Mutating a nanobody against a DUF2795 domain-containing protein

The site on this Micrococcales DUF2795 domain-containing protein posed a problem of mixed chemistry: its largely helical surface placed isoleucines, alanines and cysteines close to aspartates and arginines. A binder had to cover nonpolar atoms while leaving the charges either water or a partner. All structures and binding outcomes here were computed, not measured.

Target sequence: MSTVHGAGGADPEATLAADLAGLRVALAEHPFPTRQDDLIAACIGRGVPARLCCRLSRLTRTREYASMAEVCADIVRVEEEAHALDG

Starting nanobody: QVQLQESGGGLVQAGGSLRLSCTYSGQISSIAILGWFRQAPGKERETVATIWVSGGSTQYADAVKGRFTISRDNAKDTVYLEMNSLKPEDTAVYYCASFNVDGRGNGTINWGQGTQVTVSS

Predicted starting complex, target first:
Amino acid sequence: MSTVHGAGGADPEATLAADLAGLRVALAEHPFPTRQDDLIAACIGRGVPARLCCRLSRLTRTREYASMAEVCADIVRVEEEAHALDG
Amino acid sequence: QVQLQESGGGLVQAGGSLRLSCTYSGQISSIAILGWFRQAPGKERETVATIWVSGGSTQYADAVKGRFTISRDNAKDTVYLEMNSLKPEDTAVYYCASFNVDGRGNGTINWGQGTQVTVSS
């Protein structure tokens, strides 16, 4: 299977930024506080690309988020940790 | 990829009950979430209920809490939506969907064709 993230040619930082922007749009009316389960369910229902749902699926299932900013920050943290392990 | 087939829709009087079924097949070992979604004419599709395959955790839209129940029969590869105390506002096409994640973390979303539920007053 493919070992790369995102579509061909795009750098990972640009892809992450685009994904976060897409999530902000998709979840603009989503009520907070929320959990990972609620976020993924909302995104599937709104028909977002599966890659956005995957960003959410990597978050801790038990964490409660007070705002979209907290969700986005945690997505960035998870992505940064994944890159630090691989270099 | 996953194929999903809904059944059990129909016409029912307000206050009545209906059970939807969704049989899934194909690459089912990678399914992480199964769910029911609905779309009424002129409205955006909305989440009704979801269930995580691992652990069975469920999530419901506020509008259906206490009235609808999602469940899964692992032996029959089927997810159900039990709908009780139905209201005219529950009238919609109901879709079954799966969110699949493979061992590398790549995801896909698969949709059924939908089944009509009509609740008359």

Residues were numbered sequentially along each chain, not by an antibody scheme. Each step mutated the best design so far and was compared with it.

1. Phe99Gln + Gly107Pro changed CDR3, where Phe99 lay against target Ile44, Cys53, Cys54 and Ser57, and Gly107 grazed target Ala50 and Cys54. Predicted affinity decreased sharply, and both mutations were dropped. The variant could not be placed reliably. Loss of the nonpolar ring, proline's constraint on the backbone, or both may have been responsible.

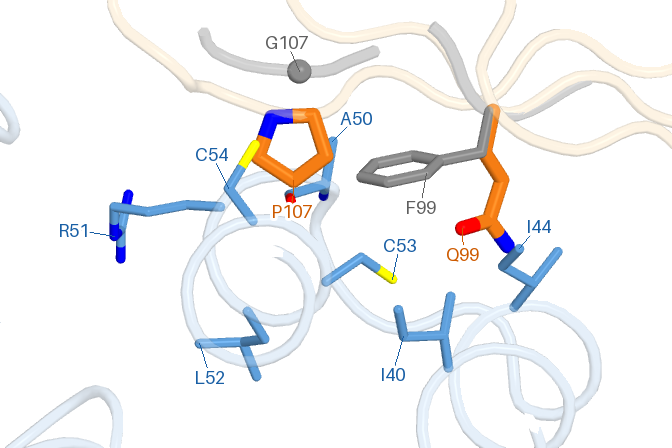
Phe99Gln + Gly107Pro overlaid on the earlier complex near target Ile44, Ala50 and Cys54, with old side chains gray, new ones orange and target residues blue. Only one of the repeated predictions is pictured each time, with dashes for its possible hydrogen bonds; the text follows the consensus of the predictions, so the two can differ.

2. Gln59Lys + Ile109Trp replaced a CDR2 residue touching target Asp38 and a CDR3 residue touching target Ile44 and Ala50. The modelled interaction got much weaker. No dependable arrangement emerged; tryptophan may have been too bulky, though the lysine's effect was not separable.

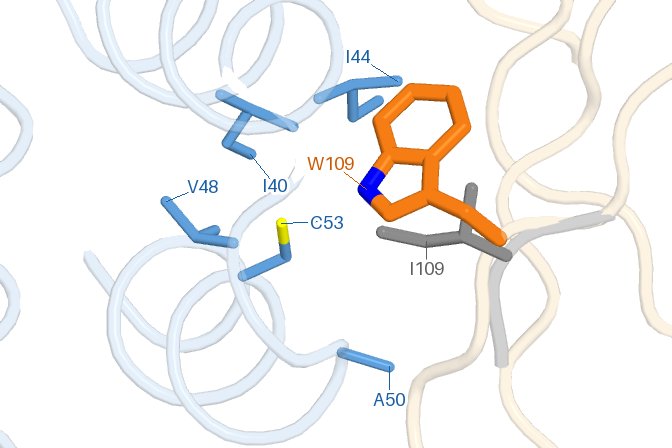
Ile109Trp overlaid on the earlier complex near target Ile44, Val48 and Ala50.

3. Asn106Gly + Thr108Val altered CDR3 residues that skimmed target Cys54 and Ala50, respectively. Predicted affinity was essentially unchanged, so the starting design stayed. The new residues made the same marginal contacts, suggesting that neither side chain contributed much.

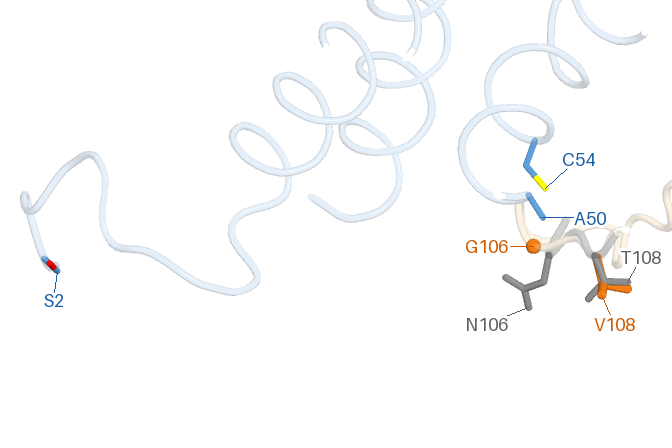
Asn106Gly + Thr108Val beside target Ala50 and Cys54.

4. Arg104His + Gly107Ile paired a CDR3 position lacking steady contact with the glycine beside target Ala50 and Cys54. The pair was computed to be strongly unfavorable. Its contacts were uncertain, but a branched side chain might have crowded the loop's approach to the target.

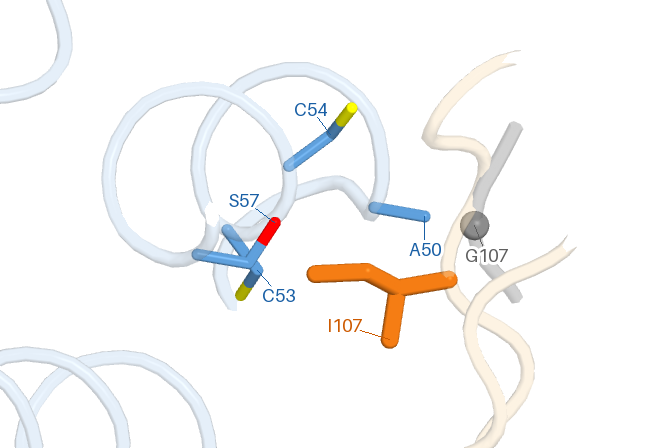
Gly107Ile beside target Ala50, Cys53 and Cys54.

5. Ile33Val + Gly107Asn shortened a CDR1 residue resting on target Ile40 and enlarged the same glycine. The modelled interaction got weaker. Val33 only brushed target Ile44, while Asn107 met target Cys54 and binder Phe99 lost that contact. Poorer nonpolar packing probably outweighed the gains, which included binder Gln59 reaching target Asp37.

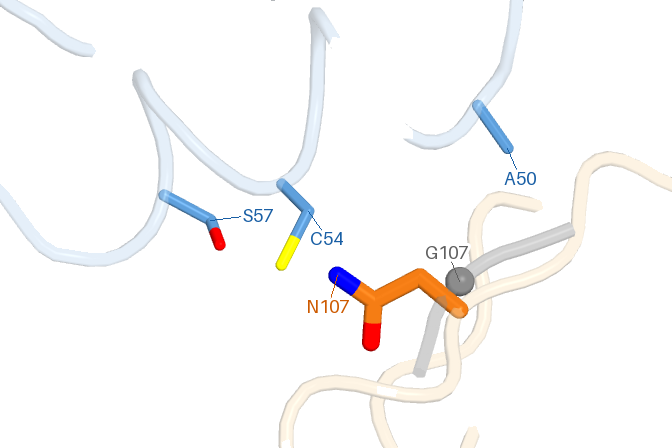
Gly107Asn beside target Ala50, Cys54 and Ser57.

6. Arg104Tyr + Ile109Phe put rings in place of the unengaged arginine and the isoleucine on target Ile44 and Ala50. Predicted affinity decreased, leaving the starting design in place. With no trustworthy geometry to inspect, a poor fit of the rigid ring at 109 was only a possibility.

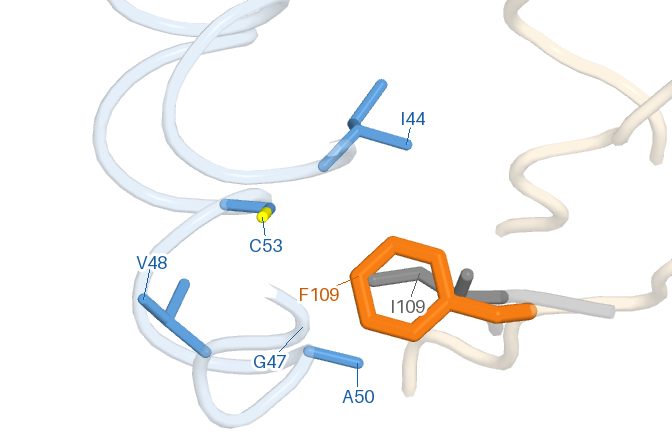
Ile109Phe beside target Ile44, Val48 and Ala50.

7. Asn106His + Gly107Ala changed neighbors that lightly touched target Cys54 and, for the glycine, Ala50. The modelled interaction got stronger, and both were carried forward. Ala107 settled against target Ala50 and Cys54, whereas His106 made no lasting contact, so the added methyl group was the likelier contributor, although it was not tested alone. Elsewhere, binder Arg45 gained a hydrogen bond to the target Gly45 backbone and binder Phe99 reached target Ile40, while binder Trp52 and Ser57 let go of target Asp37.

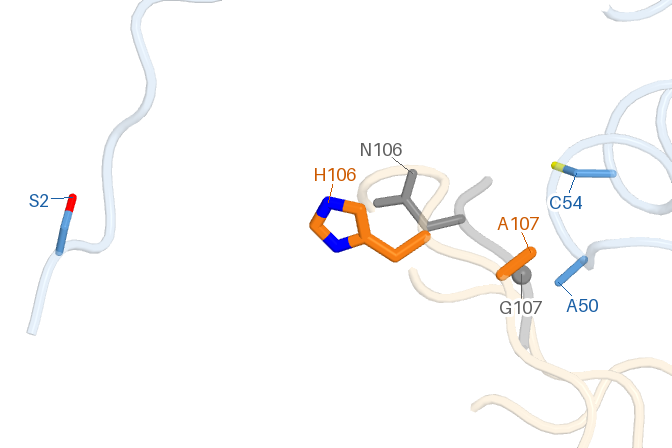
Asn106His + Gly107Ala beside target Ala50 and Cys54.

8. Phe99Arg + Gly105Arg replaced the ring spanning target Ile40, Ile44, Cys53, Cys54 and Ser57, and a CDR3 glycine skirting target Cys54 and Arg58. A large decrease in predicted affinity ruled the pair out. The complex was poorly defined. Burying a charge in nonpolar surroundings, or repulsion from target Arg58, could have explained the loss.

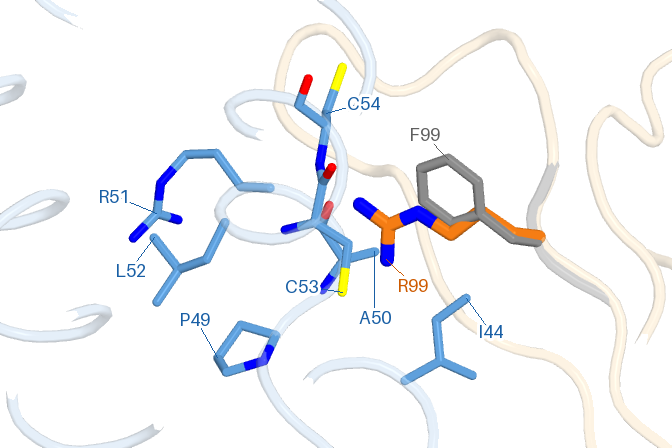
Phe99Arg overlaid on the earlier complex near target Ile44, Cys53 and Cys54.

9. Ser54Asp + Val101Asp changed a CDR2 serine whose backbone hydrogen-bonded to target Arg61 and a CDR3 valine at the edge of target Cys54. The combination was computed to be favorable and joined the best design so far. Binder Asp54 kept the backbone bond, and Asp101 formed a salt bridge with target Arg58. Complementing the arginines plausibly outweighed the packing lost by binder Phe99 on target Ile44 and binder Ala107 on target Cys54.

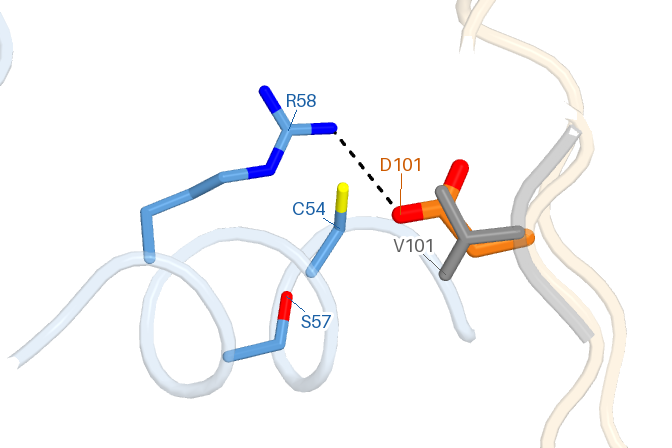
Val101Asp beside target Cys54, Ser57 and Arg58.

10. Phe99Trp + Ile109Leu reshaped the residues covering target Cys53, Cys54 and Ser57, and target Ile44 and Ala50, respectively. The modelled interaction got far weaker, and neither was kept. No reliable contacts could be assigned. Since both replacements were hydrophobic, shape apparently mattered as well as oiliness.

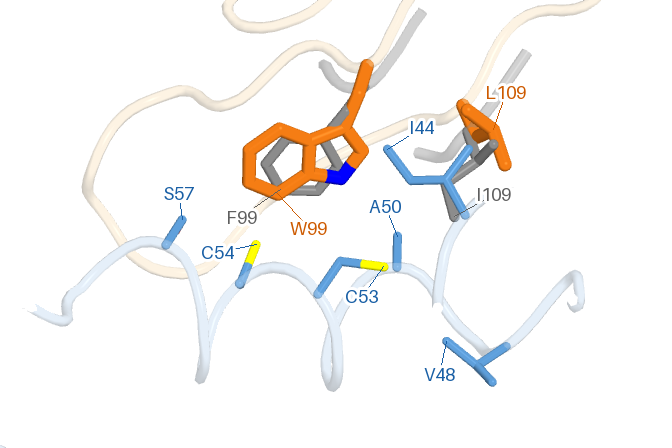
Phe99Trp + Ile109Leu beside target Ile44, Ala50, Cys53 and Cys54.

11. Ile33Thr + Phe99Val shrank the side chains on target Ile40 and on target Cys53, Cys54 and Ser57. Predicted affinity decreased steeply. The nanobody found no convincing placement, perhaps because the smaller residues left too much nonpolar surface uncovered.

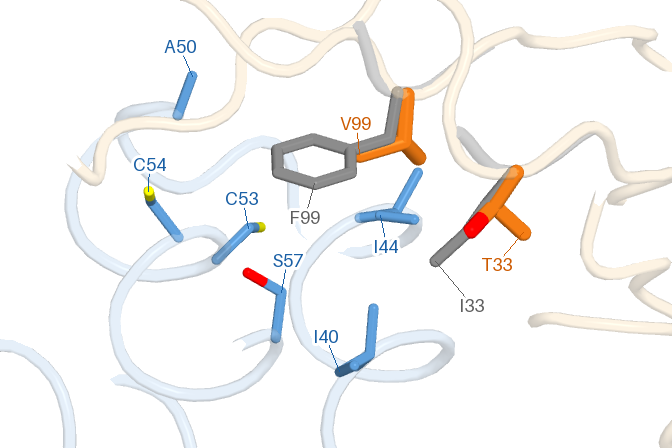
Ile33Thr + Phe99Val overlaid on the earlier complex near target Ile40, Ile44 and Cys53.

12. Phe99Trp + Ala107Ile enlarged both the ring over the target cysteines and the alanine against target Ala50. This was computed to be highly unfavorable. The binding geometry was unresolved, but overcrowding would have been consistent with steps 4 and 10, each of which shared one of these new side chains.

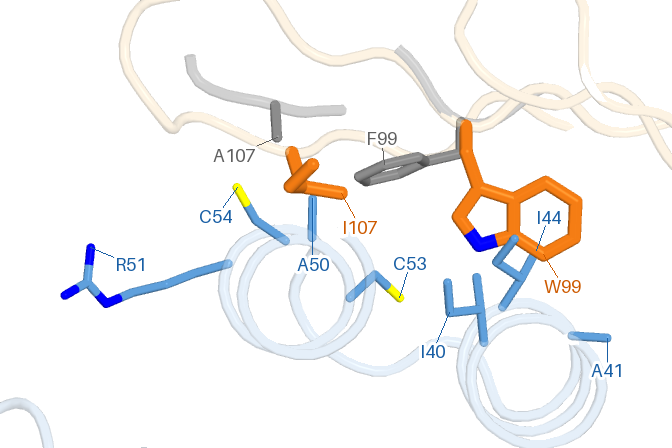
Phe99Trp + Ala107Ile overlaid on the earlier complex near target Ile44, Ala50 and Cys54.

13. Ser57Gly + Gln59Val altered CDR2, where the serine grazed target Arg61 and the glutamine touched target Asp37 and hydrogen-bonded to Asp38. Predicted affinity held about level, and the step 9 design remained. Gly57 made no steady contact, while Val59 lay against target Asp37, Asp38 and Ala41. Extra packing may have offset the glutamine's lost hydrogen bond.

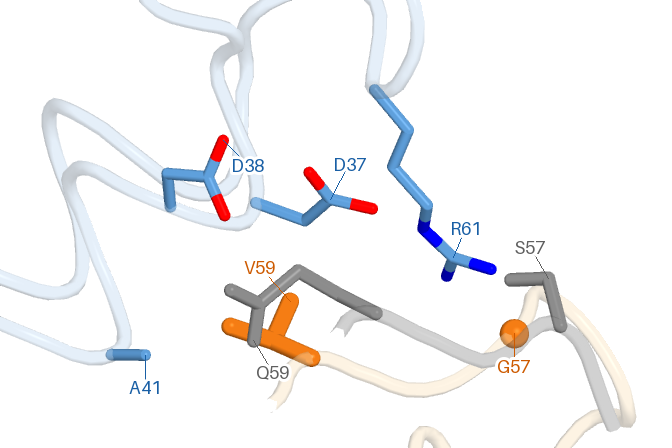
Ser57Gly + Gln59Val beside target Asp37, Asp38, Ala41 and Arg61.

14. Ile33Asp + Asp101Val changed the contact with target Ile40 and the salt-bridge partner of target Arg58. The modelled interaction became much weaker, with no settled orientation. Valine at 101 had been tolerated in earlier designs, which cast more suspicion on the carboxylate facing nonpolar target Ile40.

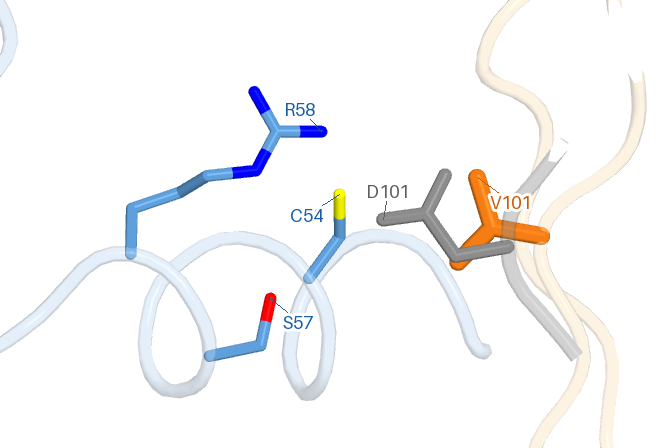
Asp101Val overlaid on the earlier complex near target Cys54, Ser57 and Arg58.

15. His106Asp + Thr108Ser replaced a CDR3 histidine without a steady partner and a threonine just reaching target Ala50. The pair was computed to be roughly neutral and was not adopted. Both positions stayed peripheral, which probably explained their tolerance.

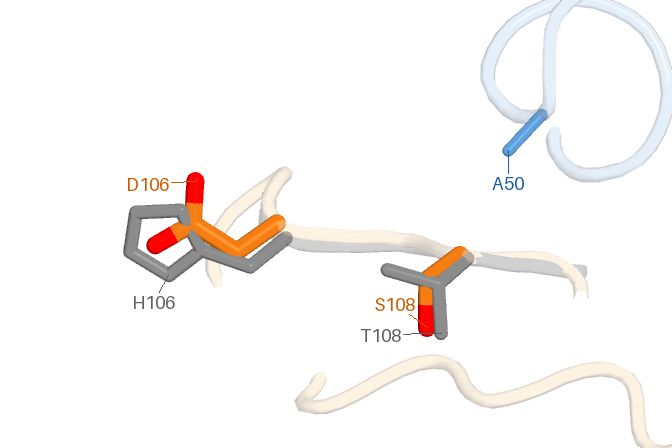
His106Asp + Thr108Ser beside target Ala50.

16. Asp102Gly + Ala107Ser changed an unengaged CDR3 aspartate and the alanine on target Ala50. Little happened to predicted affinity, and neither mutation was retained. Gly102 stayed clear of the target and Ser107 preserved the contact, suggesting that a small polar residue also fitted there.

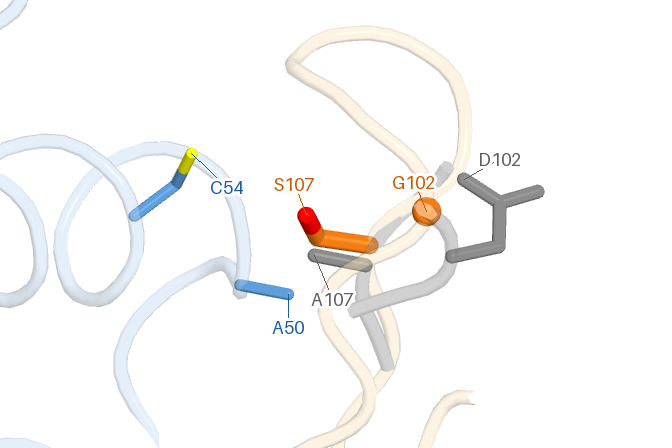
Asp102Gly + Ala107Ser beside target Ala50 and Cys54.

17. Ala32Ile + Gly55Asp altered positions in CDR1 and CDR2, neither in steady contact with the target. Predicted affinity increased, and both were carried forward. Ile32 still had no partner, but Asp55 formed a salt bridge with target Arg61. That pairing was a plausible cause, though an indirect effect of Ile32 was not excluded. The gain came despite losing binder Asp54's backbone bond to target Arg61 and binder Asp101's bridge to target Arg58.

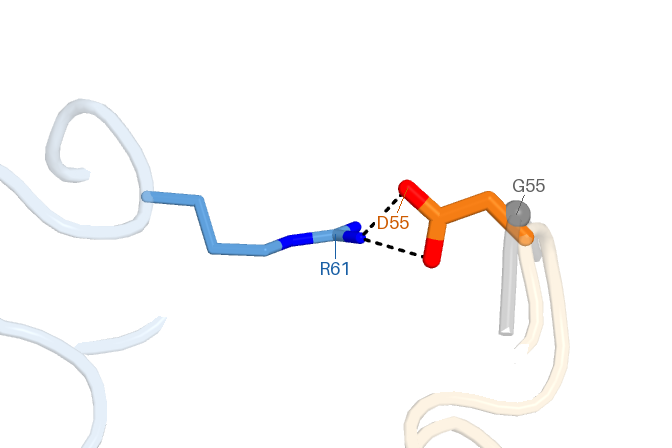
Gly55Asp beside target Arg61.

18. Phe99Glu + Asp101Ser replaced the ring, by then on target Ile40, Ile44, Cys53, Cys54 and Ser57, and an aspartate brushing target Cys54. The result was a far weaker modelled interaction. Glu99 touched target Cys53 and hydrogen-bonded to target Ser57 but reached neither isoleucine, while Ser101 remained marginal. A polar bond apparently could not replace broad aromatic packing.

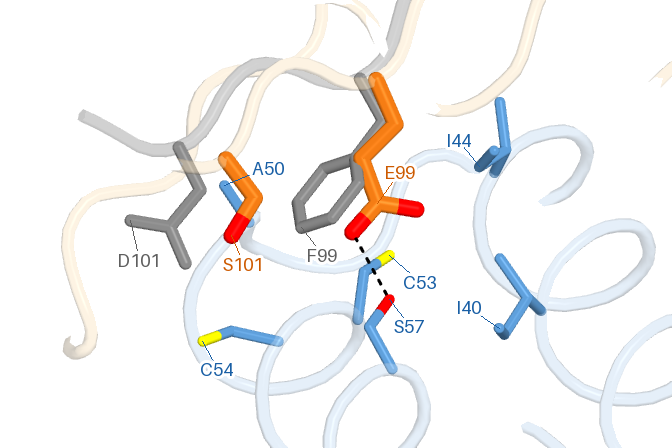
Phe99Glu + Asp101Ser beside target Ile40, Ile44, Cys53 and Ser57.

19. Ala107Tyr + Ile109Met changed the residues sharing target Ala50, the isoleucine also touching target Ile44. The pair was computed to be unfavorable and was discarded. Both kept their partners, with Tyr107 adding target Cys54 and Met109 adding target Cys53. The contacts did not explain the decline; strain or methionine's flexibility might have contributed.

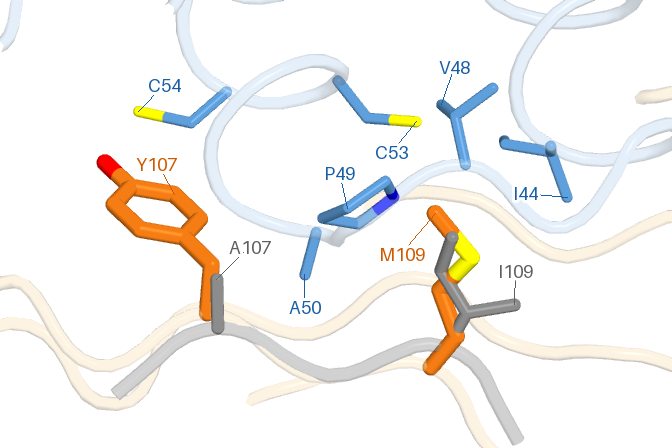
Ala107Tyr + Ile109Met beside target Ile44, Ala50, Cys53 and Cys54.

The best design overall came from step 17 and carried Ala32Ile + Ser54Asp + Gly55Asp + Val101Asp + Asn106His + Gly107Ala. Its predicted affinity was far above that of the start, and its interface was modelled with confidence.

Final nanobody: QVQLQESGGGLVQAGGSLRLSCTYSGQISSIIILGWFRQAPGKERETVATIWVDDGSTQYADAVKGRFTISRDNAKDTVYLEMNSLKPEDTAVYYCASFNDDGRGHATINWGQGTQVTVSS

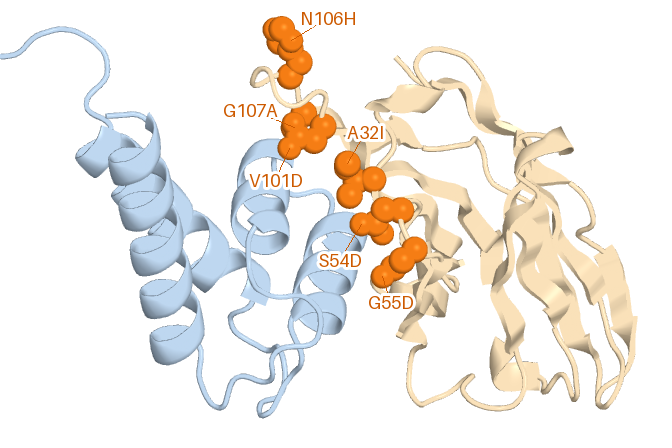
The final complex, with the target pale blue, the binder pale orange and side chains differing from the start as orange spheres.

The predictions favored a closely fitted nonpolar core: binder Ile33, Phe99 and Ile109 over target Ile40, Ile44, Ala50, Cys53 and Cys54, with a small residue, alanine or serine, at binder position 107. The unmutated framework extended this surface. Its Phe37 and Trp111 covered target Ile44 and Gly45, its Arg45 and Thr47 hydrogen-bonded to the target backbone, and its Glu44 paired with target Arg46.

Around that core, the predictions favored acidic side chains near the target's arginines. Binder Asp54 and Asp55 both bridged to target Arg61 in the final model, with binder Trp52 resting against it, whereas the bridge from binder Asp101 to target Arg58 did not persist. Binder positions 57, 102, 106 and 108 tolerated the replacements tried. Although mutations always came in pairs, the pattern argued against shrinking or charging Ile33, replacing Phe99 or Ile109 even with other hydrophobic residues, and putting proline or anything larger than serine at 107.